Fitting a nanobody to a MafI family immunity protein

A surface that mixes oily and charged side chains poses a chemical problem: a binder has to cover the nonpolar groups without stranding the polar ones away from water or a partner. This site on a MafI family immunity protein from Streptomyces was such a surface, with aromatic rings and leucines lying among acids, histidines and arginines. All structures and binding effects described here, however plausible, are predictions and were not measured.

The target sequence: MTHDRAALAASWKRTRTHLDSARAYFAPLPGIDLSTTTEFLDHNELGLAFDCMVHLADDLGLPLDFWRHMDRAAREMRLYSDEPHMPHREAAASCRRHLAAASERD

The starting nanobody (VHH): QLQLVESGGGLVQAGGSLRLSCTASGSTYAMGWFRQGPGKEREFVAVIFVSSGKTYYVDSVKGRFTISRDNAKNTLYLQMNSLKSEDTAVYYCAADTLGYGGIFQYWGKGTRVTVSS

Modelled complex:
Amino acid sequence: MTHDRAALAASWKRTRTHLDSARAYFAPLPGIDLSTTTEFLDHNELGLAFDCMVHLADDLGLPLDFWRHMDRAAREMRLYSDEPHMPHREAAASCRRHLAAASERD
Amino acid sequence: QLQLVESGGGLVQAGGSLRLSCTASGSTYAMGWFRQGPGKEREFVAVIFVSSGKTYYVDSVKGRFTISRDNAKNTLYLQMNSLKSEDTAVYYCAADTLGYGGIFQYWGKGTRVTVSS
Repeated sequence: MTHDRAALAASWKRTRTHLDSARAYFAPLPGIDLSTTTEFLDHNELGLAFDCMVHLADDLGLPLDFWRHMDRAAREMRLYSDEPHMPHREAAASCRRHLAAASERD
Repeated sequence: QLQLVESGGGLVQAGGSLRLSCTASGSTYAMGWFRQGPGKEREFVAVIFVSSGKTYYVDSVKGRFTISRDNAKNTLYLQMNSLKSEDTAVYYCAADTLGYGGIFQYWGKGTRVTVSS
């Protein structure tokens, strides 16, 4: 149905905006390889891009706003659902932990 | 509605090899493998983009696993070599048919791989 596709496309665009905003936090950091993340974004595989970005960020101590962008992307993609077979659950759980930790520091 | 059917799981000794297969009932933009180990969340393993043939892997399997696809048969493969106990998991075939929307829409029921020491 056309409206179902339109709603999915709108959700995709909001998710992409959140991930692009988060990705910008890597730009000033030397030695960060964004090639895989960029390829996933270019292929519209936003869940895989999210996964890559969580792993890249794991040891970098990025600020609260980075994790807020990531959290918004995860909510748009419904990655916190208890559905069986929900993809990227490890990355989503990590995102929540980092968001909580960053909130405590700010 | 796309259907995905996996096969090829089983019990294998560490250092051994297995090949997983997944047959798709229709066209796909990307296909991939995910796995869920005991006590762990589901994680990405590998993806292939159908038109370009480009592939990407999680770091822990690079050099040991190879994803490939027979386009004529709509069949996805995962060749797993040098298996480790850490590779023990249920392996799920997944497909993205849209090329947008951000996630894989279709999932198989999974095939179990057990790697014994």

Numbering ran sequentially along each chain, not by an antibody scheme. Each trial altered the working design, meaning the best binder so far, and was compared with it.

Trial 1 made the substitution F49Y, at a binder ring that lay against target F40, H43 and E45. Computed binding went down, and the variant had no reliable pose. The added hydroxyl may have been hard to accommodate among these neighbours.

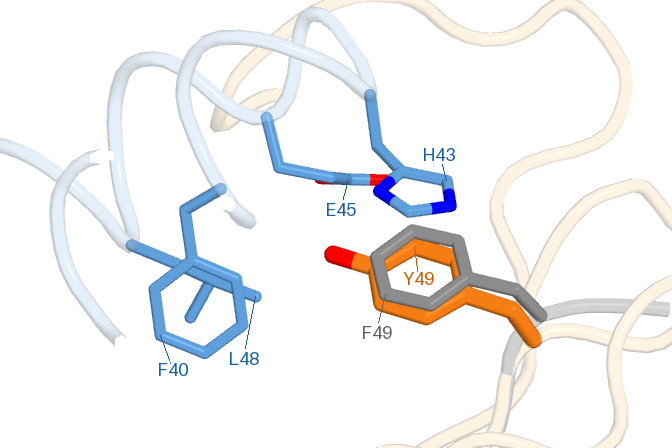
F49Y is shown with the old side chain in gray, the new one in orange, and target F40, H43, E45 and L48 in blue. Throughout, dashed lines are the polar contacts of just the one model drawn; the text follows the consensus of the predictions, so the two can differ.

Trial 2 tested G102A, where the binder's glycine formed backbone hydrogen bonds with target L46 and G47. The substitution was predicted to weaken binding. The complex could not be modelled with confidence, so the cost of the methyl group went unexplained.

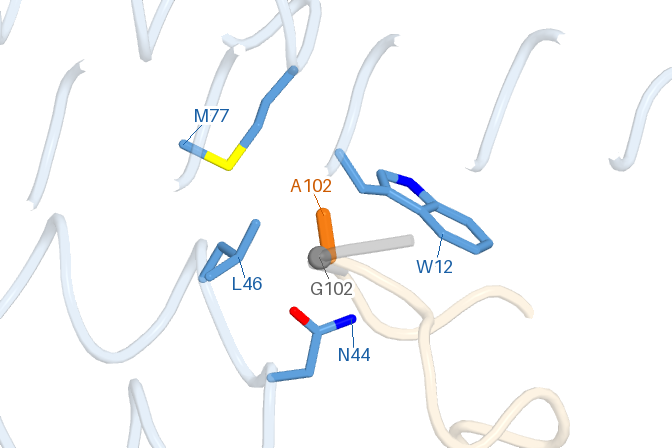
G102A is shown with target W12, N44, L46 and M77.

In trial 3, G101I replaced a glycine that only grazed target W12. The variant underperformed in silico, and its placement was uncertain. Glycine permits backbone angles that a branched residue resists, and the loop may have needed that freedom.

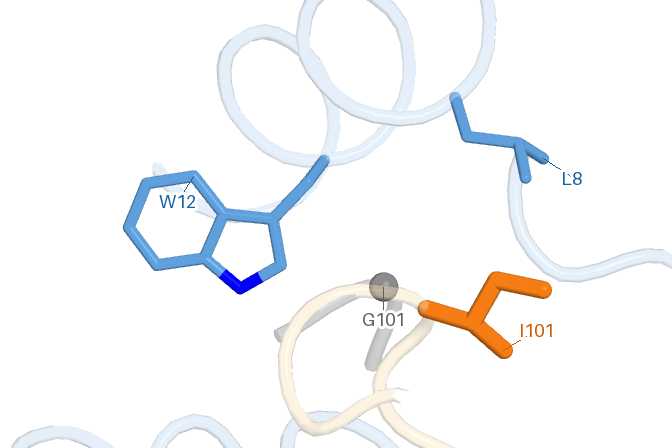
G101I is shown beside target L8 and W12.

Trial 4 put a smaller branched residue, G101V, at the same glancing contact with target W12. This was expected to reduce affinity too. No dependable pose emerged, but the two results together suggested that position 101 needed flexibility or had little room.

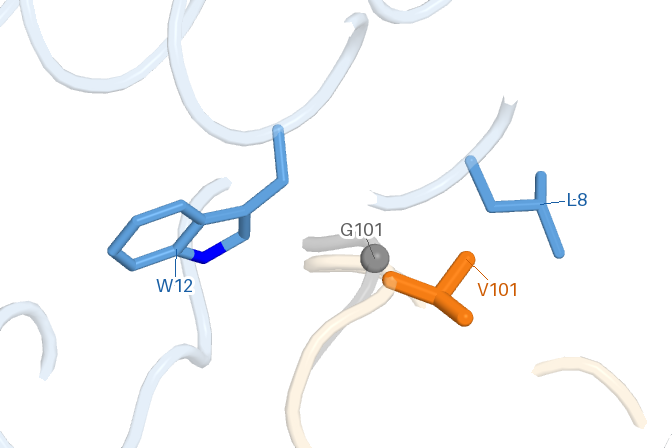
G101V is shown beside target L8 and W12.

Trial 5, K54T, exchanged a lysine that formed a salt bridge with target E39. It was inferior by the score, with no trustworthy structure. Threonine is short and neutral, so loss of the charge pair was the likely cause.

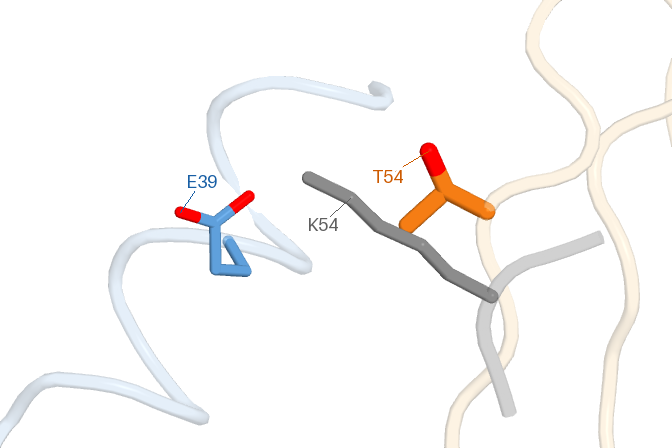
K54T is shown with target E39.

Trial 6 combined Y29R+F49Y+I103R. Binder Y29 had touched target H43, binder F49 the target's F40, H43 and E45, and binder I103 target M77. Computed binding fell sharply, and the pose was unresolved. Trading two packing residues for arginines may have compounded the cost of F49Y, though their shares could not be separated.

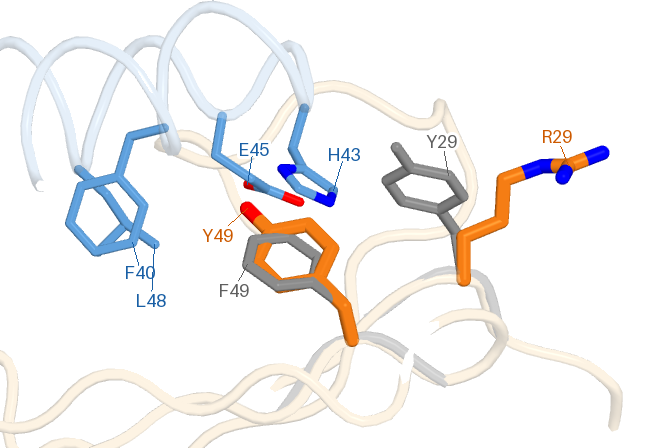
F49Y and Y29R are laid onto the earlier design's pose, with target F40, H43, E45 and L48.

Trial 7 introduced V47M, at a valine nestled against target F40 and L48. The change was predicted to weaken binding, and the new contacts could not be established. Methionine is also nonpolar, so its greater length or flexibility was the probable difficulty.

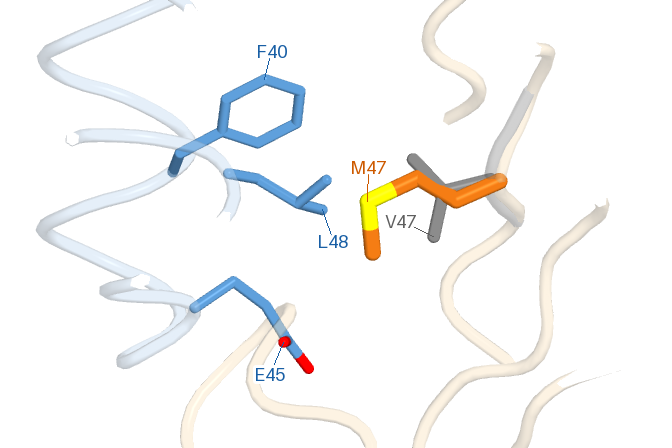
V47M is laid onto the earlier design's pose, with target F40, E45 and L48.

In trial 8, F49P replaced the ring that covered target F40, H43 and E45. The variant underperformed badly in silico and had no convincing pose. Proline offers no aromatic surface, and it may also have distorted the binder's backbone.

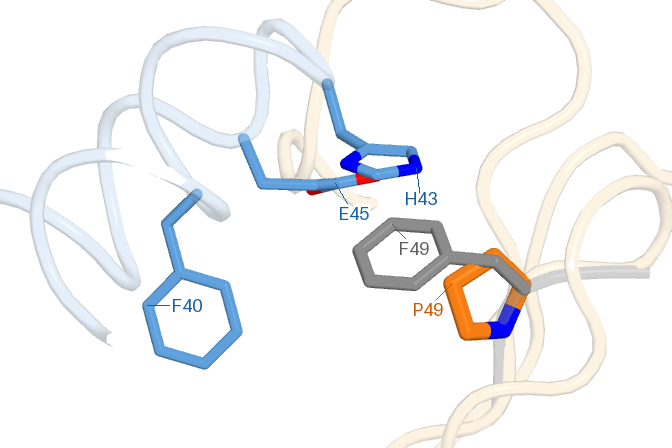
F49P is laid onto the earlier design's pose, with target F40, H43 and E45.

Trial 9 tried F49Q at the same contact with target F40, H43 and E45. It was expected to reduce affinity greatly, and again the geometry was uncertain. Glutamine lacks proline's backbone constraint, which pointed to the missing ring as their shared problem.

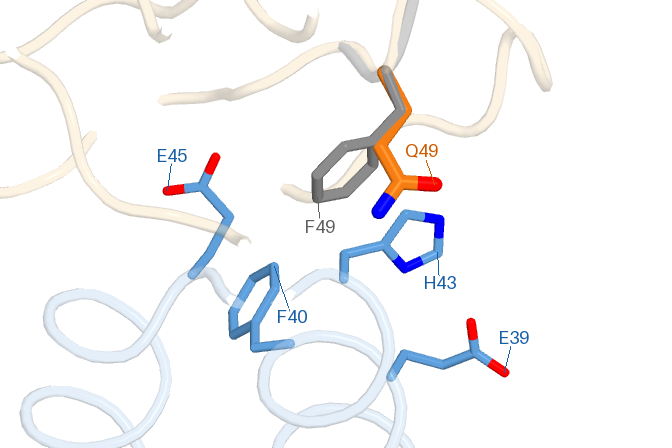
F49Q is laid onto the earlier design's pose, with target E39, F40, H43 and E45.

Trial 10, I103E, put an acid where isoleucine had rested on target M77. Computed binding was essentially unchanged, and the starting sequence remained the working design. The glutamate hydrogen-bonded to target H88 and the backbone of target G47. Elsewhere, the backbone of binder G101 gained a hydrogen bond to target W12, while binder F34 lost contact with target H88. The polar gains may have roughly offset the lost packing.

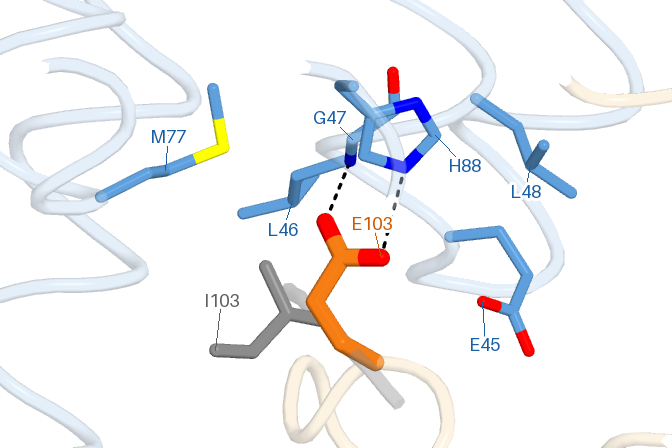
I103E is shown among target E45, L46, G47, L48, M77 and H88.

Trial 11 made G102K, at the glycine whose backbone paired with target L46 and G47. The variant performed about equally in silico and was not kept. Lysine preserved that pairing, lay against target W12, T15, L46 and M77, and hydrogen-bonded to target S11 and the backbone of target E76. A long side chain thus appeared to fit, though the cost of confining a flexible, charged residue may have cancelled its gains.

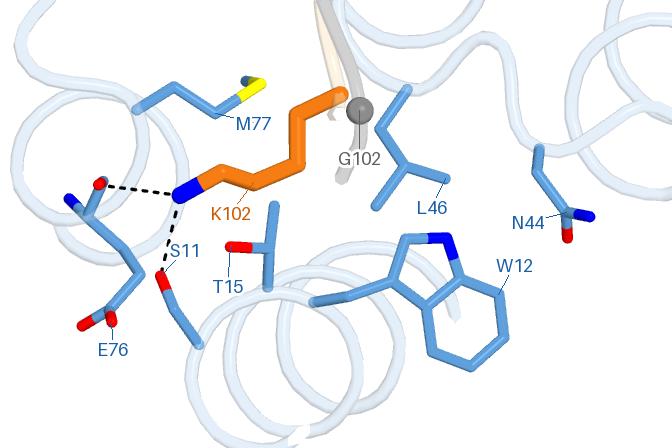
G102K is shown among target S11, W12, T15, N44, L46, E76 and M77.

In trial 12, Y29F removed the hydroxyl from a ring that leaned on target H43. This was predicted to weaken binding greatly, and no reliable pose was found. The hydroxyl seemed to matter, although the packing contact alone did not explain why.

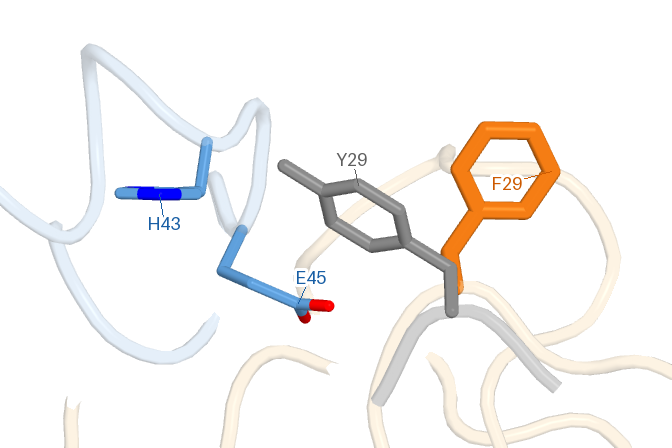
Y29F is shown with target H43 and E45.

Trial 13 tested L98R, at a leucine with no consistent contact with the target. Computed binding went up, and L98R entered the working design. Arginine found no lasting partner either, but binder Y29 gained a hydrogen bond to target H43. The benefit may have been indirect, perhaps through a shift in the loops.

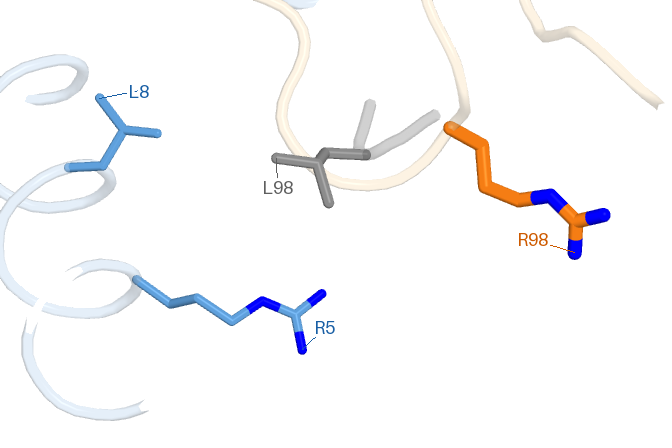
L98R is shown with target R5 and L8.

Trial 14 combined G101R+G102T+F104I. In the working design, G101 brushed target W12 and N44, binder G102 paired with the backbone of target N44, L46 and G47, and binder F104 lay on target L48. The variant was inferior by the score and was set aside. Its arginine only skimmed target W12. The threonine met target W12 and L46 and kept the backbone bonds except that to target N44, while the isoleucine left target L48 and scarcely reached target P87. Losing either the ring or the glycines could have been responsible.

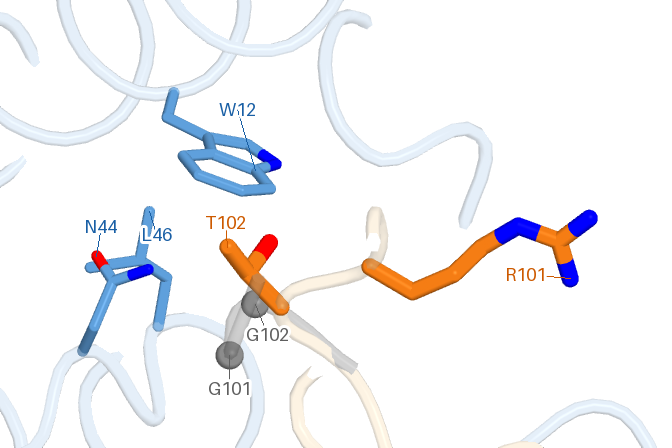
G102T and G101R are shown with target W12, N44 and L46.

Trial 15, Y100M, replaced a tyrosine that sat against target W12. The substitution was expected to enhance affinity, and it joined L98R in the working design. Methionine made only faint contact with target L8 and W12, so the contacts did not account for the gain. An aromatic ring was apparently unnecessary here.

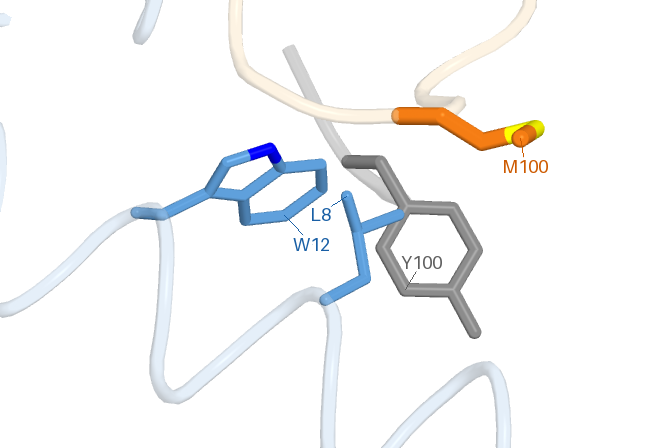
Y100M is shown with target L8 and W12, with the old binder laid onto the new pose.

Trial 16 introduced M100E+G102E+I103T. The methionine had lightly touched target L8 and W12, the glycine had paired with the backbone of target L46 and G47, and the isoleucine by now rested on target P87. The variant outperformed the working design in silico, and all three substitutions were carried forward. Binder E100 formed a salt bridge with target R5, both new glutamates lay against target W12, and the threonine stayed on target P87. Position 102 gave up its backbone bonds, but others appeared between binder G101 and target N44 and between binder R42 and target R89. Binder D96 also stopped pressing on the like-charged target E45. The new charge pair and the rearranged loop plausibly helped, but this trial could not credit any one substitution.

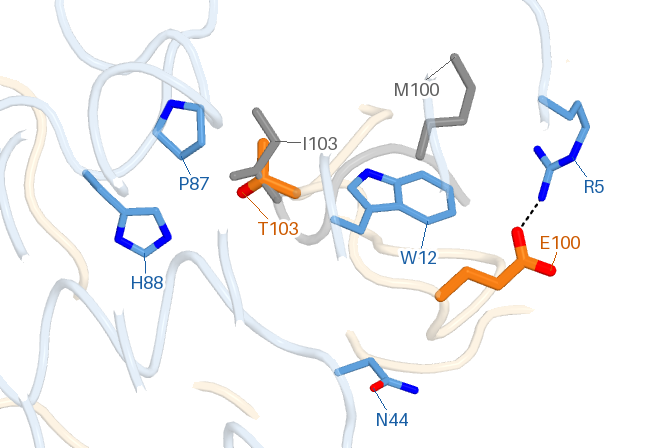
M100E and I103T are shown with target R5, W12, N44, P87 and H88, with the old binder laid onto the new pose.

Trial 17 made V47Y+F49H+D96N. The valine had contacted target F40 and L48, the phenylalanine had covered target F40, H43 and E45, and the aspartate had sat near the negative charge of target E45. Computed binding dropped steeply, leaving no credible pose. Added bulk and polarity around target F40 may have outweighed any relief of repulsion, although the effects were not isolated.

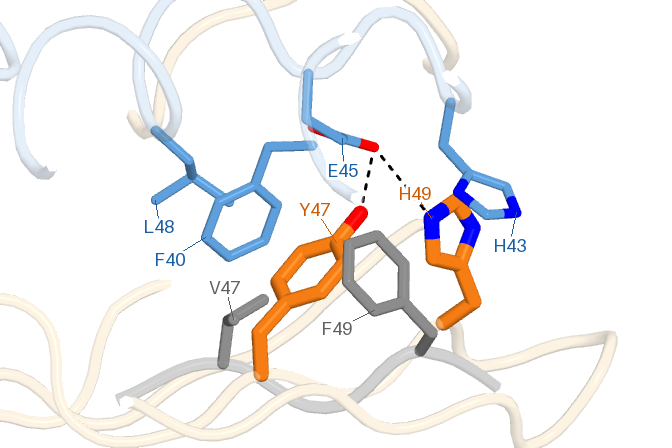
V47Y and F49H are shown with target F40, H43, E45 and L48.

In trial 18, E102A shortened the glutamate that lay along target W12. The variant was far inferior by the score. Alanine contacted target L46 and M77 instead and formed a backbone hydrogen bond with target G47, while binder G101 lost its bond to target N44. This single change suggested that the glutamate helped hold the loop in its rearranged position.

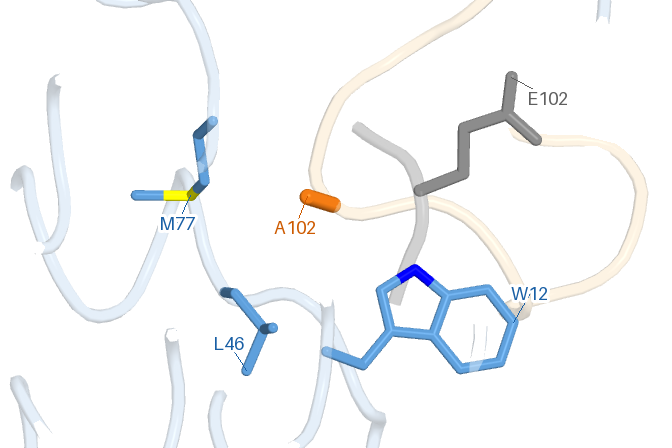
E102A is shown with target W12, L46 and M77.

The best design overall came from trial 16 and carried L98R+Y100E+G102E+I103T relative to the start. It was predicted to bind far more strongly than the starting nanobody, and its interface was modelled with confidence.

The final sequence: QLQLVESGGGLVQAGGSLRLSCTASGSTYAMGWFRQGPGKEREFVAVIFVSSGKTYYVDSVKGRFTISRDNAKNTLYLQMNSLKSEDTAVYYCAADTRGEGETFQYWGKGTRVTVSS

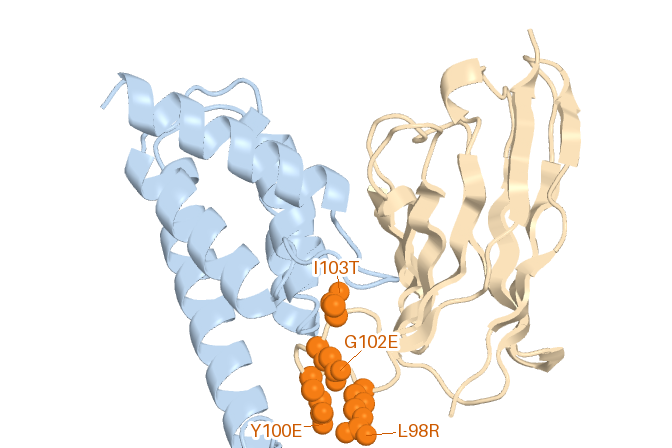
The whole final complex is shown with the target in pale blue, the binder in pale orange, and the side chains that differ from the start as orange spheres.

Taken together, the predictions favored a closely fitted nonpolar centre, with a compact valine at binder position 47 and phenylalanine at 49 over the target patch around F40. Beside it they favored tyrosine at 29, hydroxyl included, against target H43, and a positive lysine at 54 opposite target E39. Binder F44 and F104 on target L48, binder Y56 on target F40, and the salt bridge from binder E41 to target R89 also belonged to the modelled interface, though none was tested alone.

The predicted gains came from the binder's long loop. The favored combination was arginine at 98, glutamate at 100 facing target R5, glycine at 101 paired with target N44, glutamate at 102 along target W12, and threonine at 103, a position that tolerated polar residues. The predictions argued against branched residues at 101, alanine at 102, larger residues at 47, polar residues or proline at 49, and removal of the hydroxyl at 29 or the charge at 54.